Target, a JAB domain-containing protein: MEDMNNHALRDYPLEACGVILKDFTYEPCKNLSNYPKETFILDPAVFIKYDEQIWGIFHSHPGSDQPIPSQDDKVSAAFQEYKFLVGFNMKFFIYWMDEKVDALKFEPFEERHCIVNN

Starting nanobody binder, numbered sequentially along the chain: QVQLQESGGGLVQAGGSLRLSCAASGSSISEYYMGWYRQAPGKQRELVAHSNTDDGTTYADSVKGRFTISRDNAKNTVYLQMNSLKPEDTAVYYCNAWKGIRGFPSDAYWGQGTQVTVSS

All structures and changes in binding reported here were predicted by computation, not measured.

## Mutant 1: G103Y

G103Y in the binder was predicted to weaken binding to the target. Gly103, in CDR3, had formed backbone-to-backbone hydrogen bonds with target Phe40 and Leu42. The mutant could not be docked with confidence, but a bulky ring plausibly disturbed this close approach of the main chains.

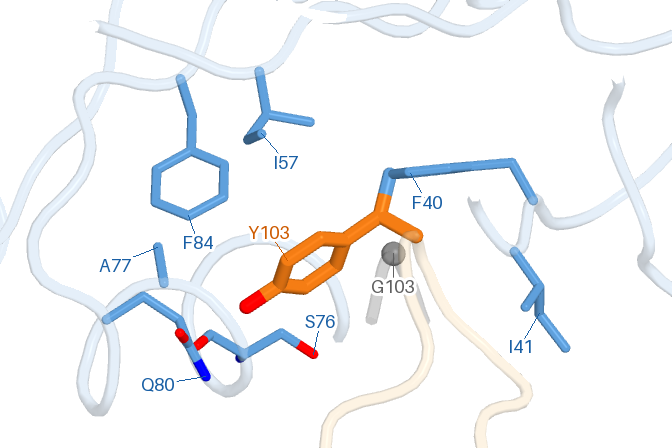
G103Y near target Phe40, Ile41 and Ile57, with the old side chain in gray, the new in orange and target residues in blue. Here and below, any dashes link polar atoms that lie close in one sampled model; the discussion ignores those that don't recur across predictions.

## Mutant 2: T58I

Against the incumbent, still the starting design, T58I was predicted to bind better. In CDR2, Thr58 had only grazed target Lys30, whereas isoleucine packed against both Lys30 and Leu32, probably because its larger nonpolar side chain suited their aliphatic surfaces. Binder His50 gained a hydrogen bond to the target Leu32 backbone, while binder Tyr33 and Asn52 each lost one to target Asn34. This mutant became the incumbent.

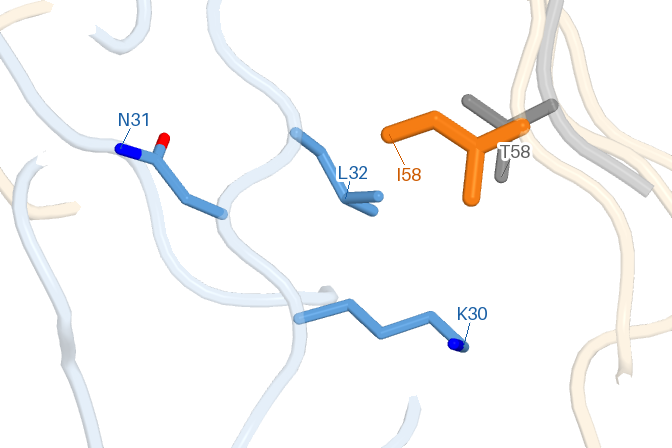
T58I beside target Lys30, Asn31 and Leu32.

## Mutant 3: F104L

With F104L in the binder, the complex was expected to be far less stable. Phe104, in CDR3, had occupied a largely hydrophobic site formed by target Phe47, Ile57, Gln80, Tyr82 and Phe84. No reliable complex emerged with leucine. Since leucine is also hydrophobic, shape may have mattered, but the contacts did not explain the loss.

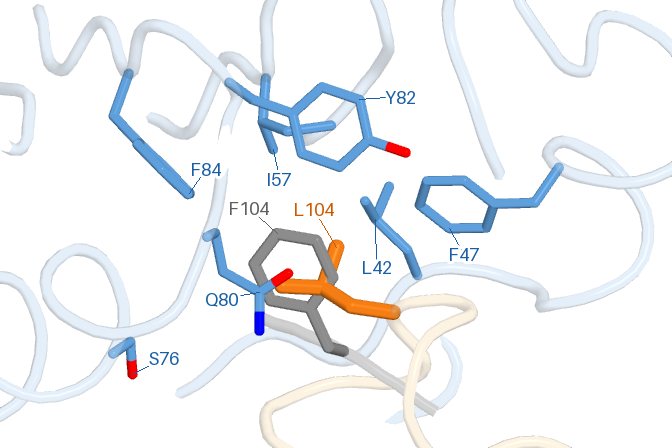
F104L among target Phe47, Ile57, Tyr82 and Phe84.

## Mutant 4: P105F

With P105F, the modelled binder gripped the target far worse. Pro105, in CDR3, had rested against target Leu42, Pro44 and Phe47, and the mutant's placement was uncertain. Phenylalanine both added bulk and removed proline's restraint on the backbone, and either change could have unsettled the loop.

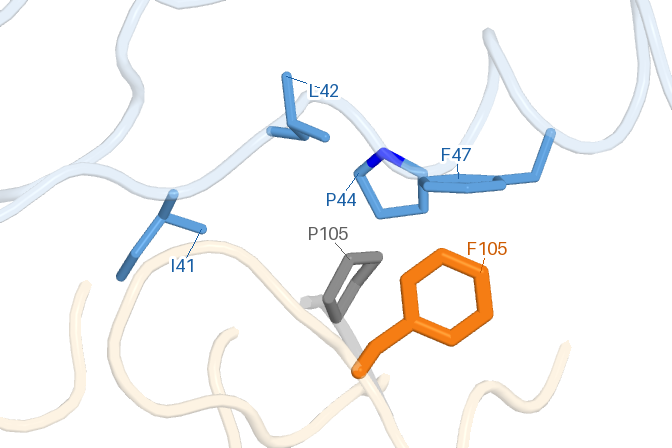
P105F near target Leu42, Pro44 and Phe47.

## Mutant 5: R102I and P105I

Predicted affinity after R102I and P105I was greatly reduced. Arg102, in CDR3, had formed salt bridges with target Glu15 and Asp73 and hydrogen bonds with target Glu38, Thr39, His59 and Ser76. Isoleucine could supply neither the charge nor the side-chain hydrogen bonds. The mutant yielded no dependable structure, and this loss could not be separated from that of binder Pro105.

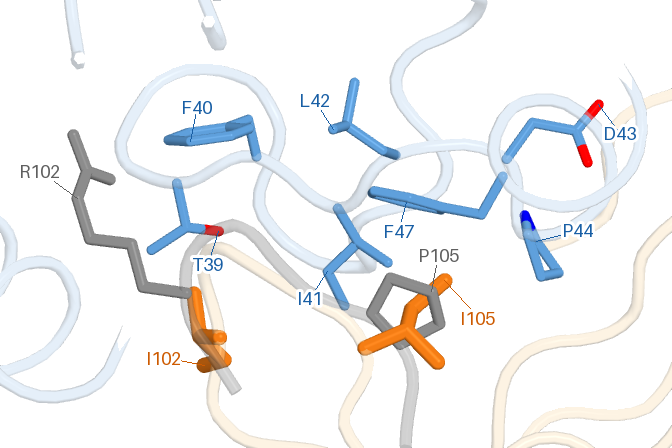
R102I and P105I along target Thr39, Phe40, Leu42, Pro44 and Phe47.

## Mutant 6: T53S

On this prediction, T53S made binding weaker. Thr53, in CDR2, had hydrogen-bonded to target Asn34 through both backbone and side chain. Serine kept the hydroxyl and lacked only a methyl group, yet the binding mode became uncertain. The contacts offered no clear reason.

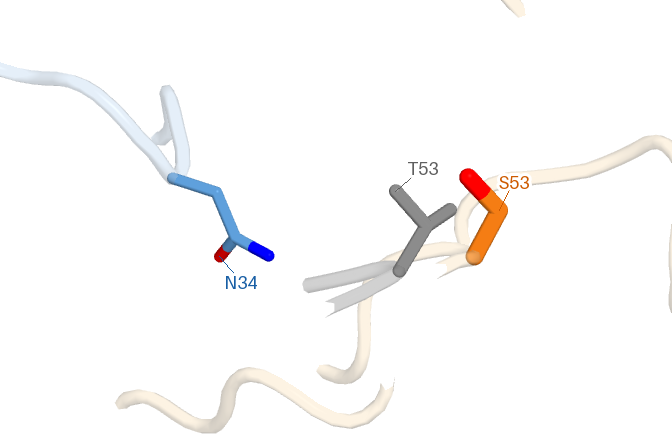
T53S beside target Asn34.

## Mutant 7: Y33W and T53A

Y33W and T53A together were predicted to weaken binding greatly. Tyr33, in CDR1, had hydrogen-bonded to the backbone of target Asn34 and lain against Asn34 and Ile41. Tryptophan may have crowded this spot, while alanine removed the hydroxyl of binder Thr53. The complex was not confidently modelled, and neither substitution could be singled out.

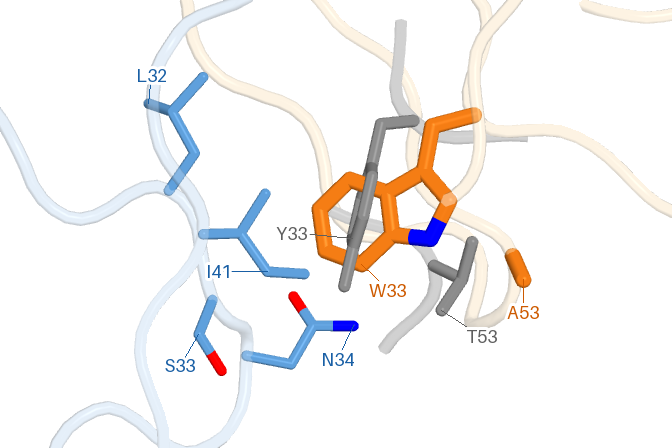
Y33W and T53A near target Ser33, Asn34 and Ile41.

## Mutant 8: N96G

Relative to the incumbent, N96G was computed to bind about equally well. Asn96, at the base of CDR3, had only brushed target Pro44, and glycine made no lasting contact. Target Ile41 gained contact with binder Pro105 and lost it with binder Trp98. The asparagine apparently contributed little, and the substitution was not retained.

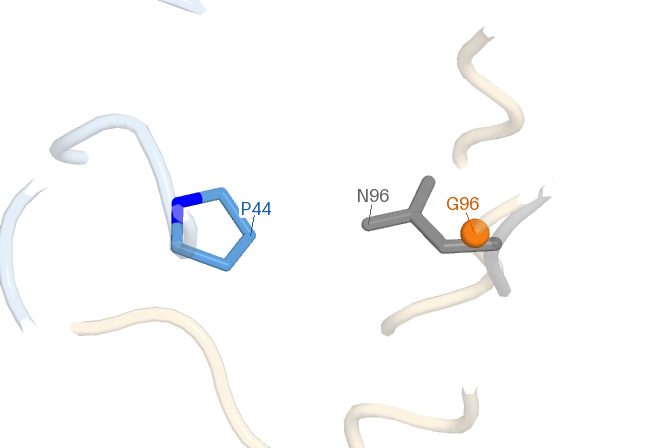
N96G near target Pro44.

## Mutant 9: Y33V and Y59F

Once the binder acquired Y33V and Y59F, the predicted complex was less stable. Valine could not reproduce the hydrogen bond from binder Tyr33 to the target Asn34 backbone. Phenylalanine removed the hydroxyl of CDR2 Tyr59, which had made only marginal contact with target Lys30. With paired substitutions and no trustworthy structure, the cause remained unresolved.

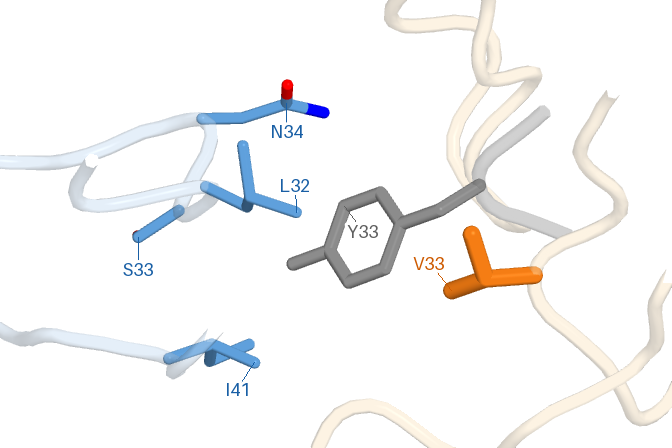
Y33V near target Ser33, Asn34 and Ile41.

## Mutant 10: Y59W and R102E

Carrying Y59W and R102E, the binder was predicted to hold the target far less firmly, and its position was poorly defined. Glutamate put a negative charge where binder Arg102 had paired with the acidic target residues Glu15 and Asp73. Repulsion was a likely cause, although the larger ring at the peripheral binder position 59 may also have contributed.

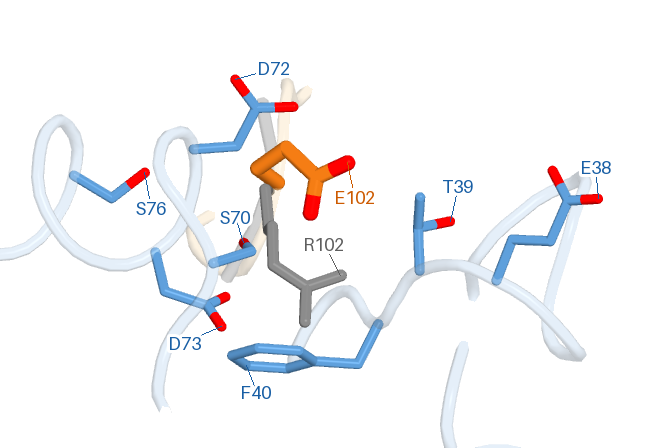
R102E near target Glu38, Asp72 and Asp73.

## Mutant 11: Y33T and F104V

Computed affinity after Y33T and F104V was greatly improved. Val104 reached the same target residues as the phenylalanine had: Phe47, Ile57, Gln80, Tyr82 and Phe84. Thr33 gave up the tyrosine's contacts with target Asn34 and Ile41 and made no stable replacements.

The neighboring interface also rearranged. Binder Thr53 lost its hydrogen bonds to target Asn34, binder Asn52 exchanged packing for a hydrogen bond to that residue, and binder Ile58 settled against it. Framework Leu47 of the binder met target Leu32. Smaller side chains may have allowed better seating, but neither substitution was tested alone, and the contacts did not reveal why valine was accommodated at position 104 when leucine had fared poorly. Both were carried into the new incumbent.

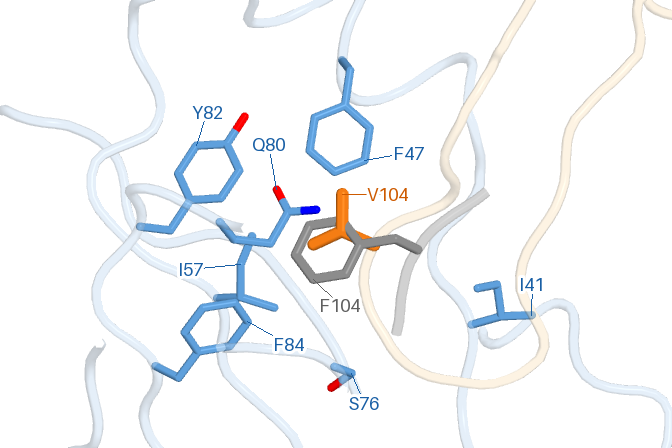
F104V among target Phe47, Ile57, Gln80, Tyr82 and Phe84.

## Mutant 12: I101T

By this prediction, I101T left binding essentially unchanged. Both isoleucine and threonine at this CDR3 position hydrogen-bonded to target Thr39 through their backbone, which probably made the side chain's polarity unimportant. The incumbent was kept.

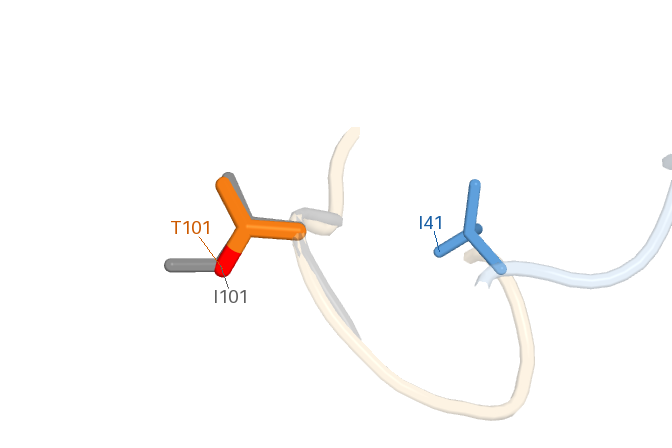
I101T near target Ile41.

## Mutant 13: T33H and R102G

T33H and R102G in the binder were predicted to weaken binding. His33 made only glancing contact with target Ile41. Gly102 lost the arginine's salt bridges to target Glu15 and Asp73 and its hydrogen bonds to Thr39 and His59, merely skimming target Phe40 and Ser76.

Binder Ile101 shifted its backbone hydrogen bond from target Thr39 to Ser76, and binder Asn52 gained one to the target Leu32 backbone. Binder Leu47 and Ile58 lost contact with target Leu32 and Asn34, respectively. Removal of the arginine's polar network was the likeliest cause of the decline, though it was not isolated.

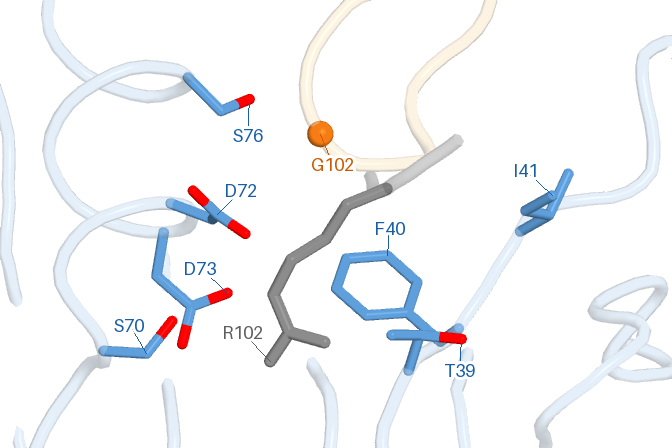
R102G near target Thr39, Phe40, Asp73 and Ser76.

## Mutant 14: A108V

Compared with the incumbent, A108V gave better predicted binding. Ala108, in CDR3, had scarcely reached target Pro44, whereas valine packed against it. Framework Arg45 of the binder also gained contact with Ile48 in the same target helix. The added methyl groups presumably filled a small gap over a nonpolar surface. This mutant became the incumbent.

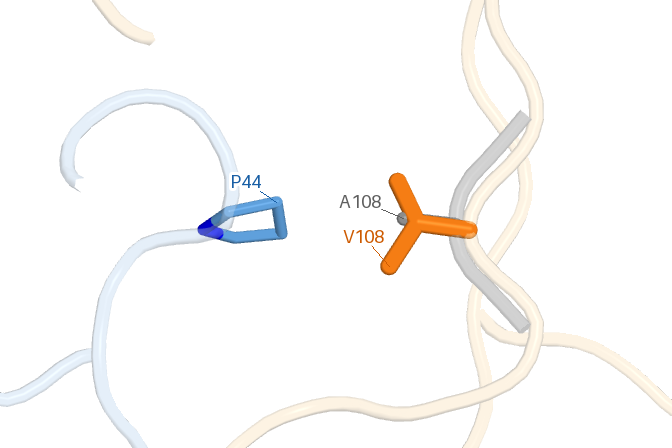
A108V beside target Pro44.

## Mutant 15: R102V and P105W

With R102V and P105W introduced, the complex was expected to be much less stable, and no convincing arrangement was found. Valine removed the charge that had complemented target Glu15 and Asp73. Tryptophan put a large ring where proline had fitted against target Ile41, Leu42, Pro44 and Phe47. The result matched earlier losses at both binder positions without distinguishing their effects.

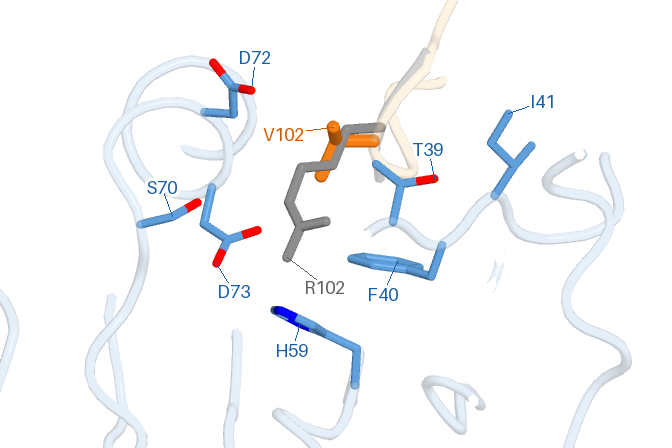
R102V near target Thr39, His59, Asp72 and Asp73.

## Mutant 16: W98F

With W98F, the binder's modelled grip was about the same. Phenylalanine at this CDR3 position preserved the tryptophan's packing against target Ile41 and Pro44, suggesting that the smaller aromatic ring covered this nonpolar patch adequately. The substitution was not carried forward.

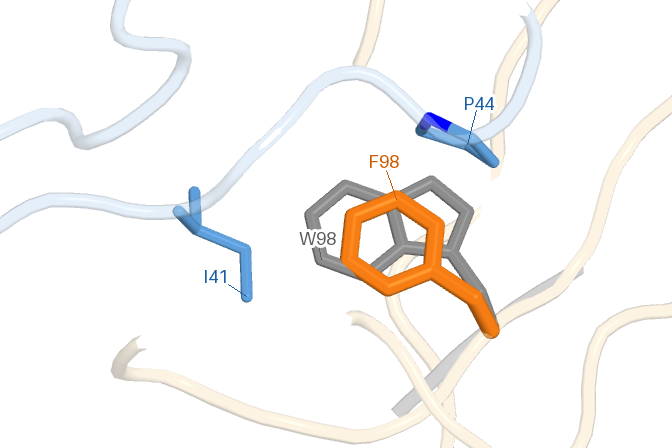
W98F beside target Ile41 and Pro44.

## Mutant 17: G100R

Predicted affinity after G100R was reduced. In CDR3, arginine lay against target Ile41, which glycine had hardly reached, and binder Asp55 gained hydrogen bonds to target Ser33 and Asn34. However, hydrogen bonds were lost between binder Asn52 and target Asn34, binder Arg102 and target His59, and the backbones of binder Gly103 and target Phe40. The new side chain appeared to gain contact at the cost of displacing the loop.

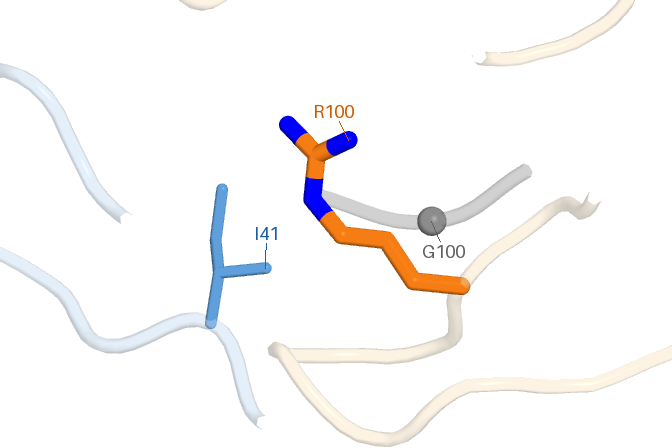
G100R beside target Ile41.

## Final design

The best design was mutant 14, which carried Y33T, T58I, F104V and A108V. Its interface was modelled with confidence, and it was predicted to bind far better than the starting nanobody.

Final sequence: QVQLQESGGGLVQAGGSLRLSCAASGSSISEYTMGWYRQAPGKQRELVAHSNTDDGTIYADSVKGRFTISRDNAKNTVYLQMNSLKPEDTAVYYCNAWKGIRGVPSDVYWGQGTQVTVSS

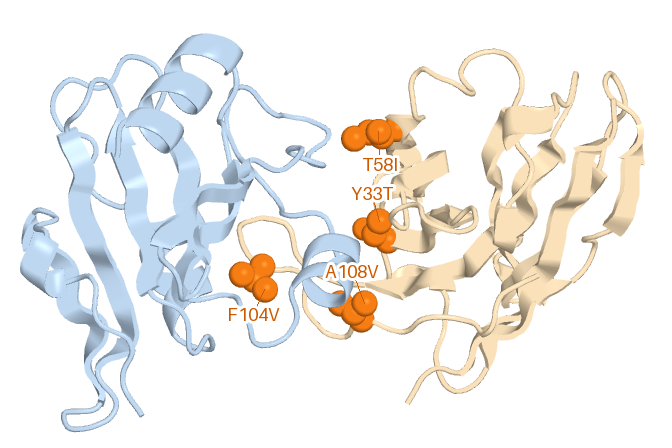
The final complex, with the target in pale blue, the binder in pale orange and side chains that differ from the start as orange spheres.

## What the predictions favored

The predictions favored an interface centered on binder residues 102 to 105 of CDR3. Arginine at 102 complemented target Glu15 and Asp73, glycine at 103 paired with the backbone of target Phe40 and Leu42, and proline at 105 fitted against target Pro44 and Phe47. Position 104 placed a hydrophobic side chain among target Phe47, Ile57, Tyr82 and Phe84. Valine was preferred there, although it was tested only alongside Y33T.

Around this core, modest nonpolar additions improved predicted binding: isoleucine at binder position 58 against target Leu32, and valine at 108 against target Pro44. Either aromatic residue tested at binder position 98 served, and positions 96 and 101 tolerated the substitutions tried. Binder Asn52 and the Thr57 backbone hydrogen-bonded to target Asn34, while framework Tyr37 and Trp110 supported the interface at target Asp43 and the adjoining helix.

The predictions disfavored large side chains at binder positions 100, 103 and 105, leucine at 104 and serine at 53. Every mutant lacking Arg102 also fared worse, though each carried another substitution. Added contact was favored where it left the CDR3 backbone pairing and the arginine's polar network intact.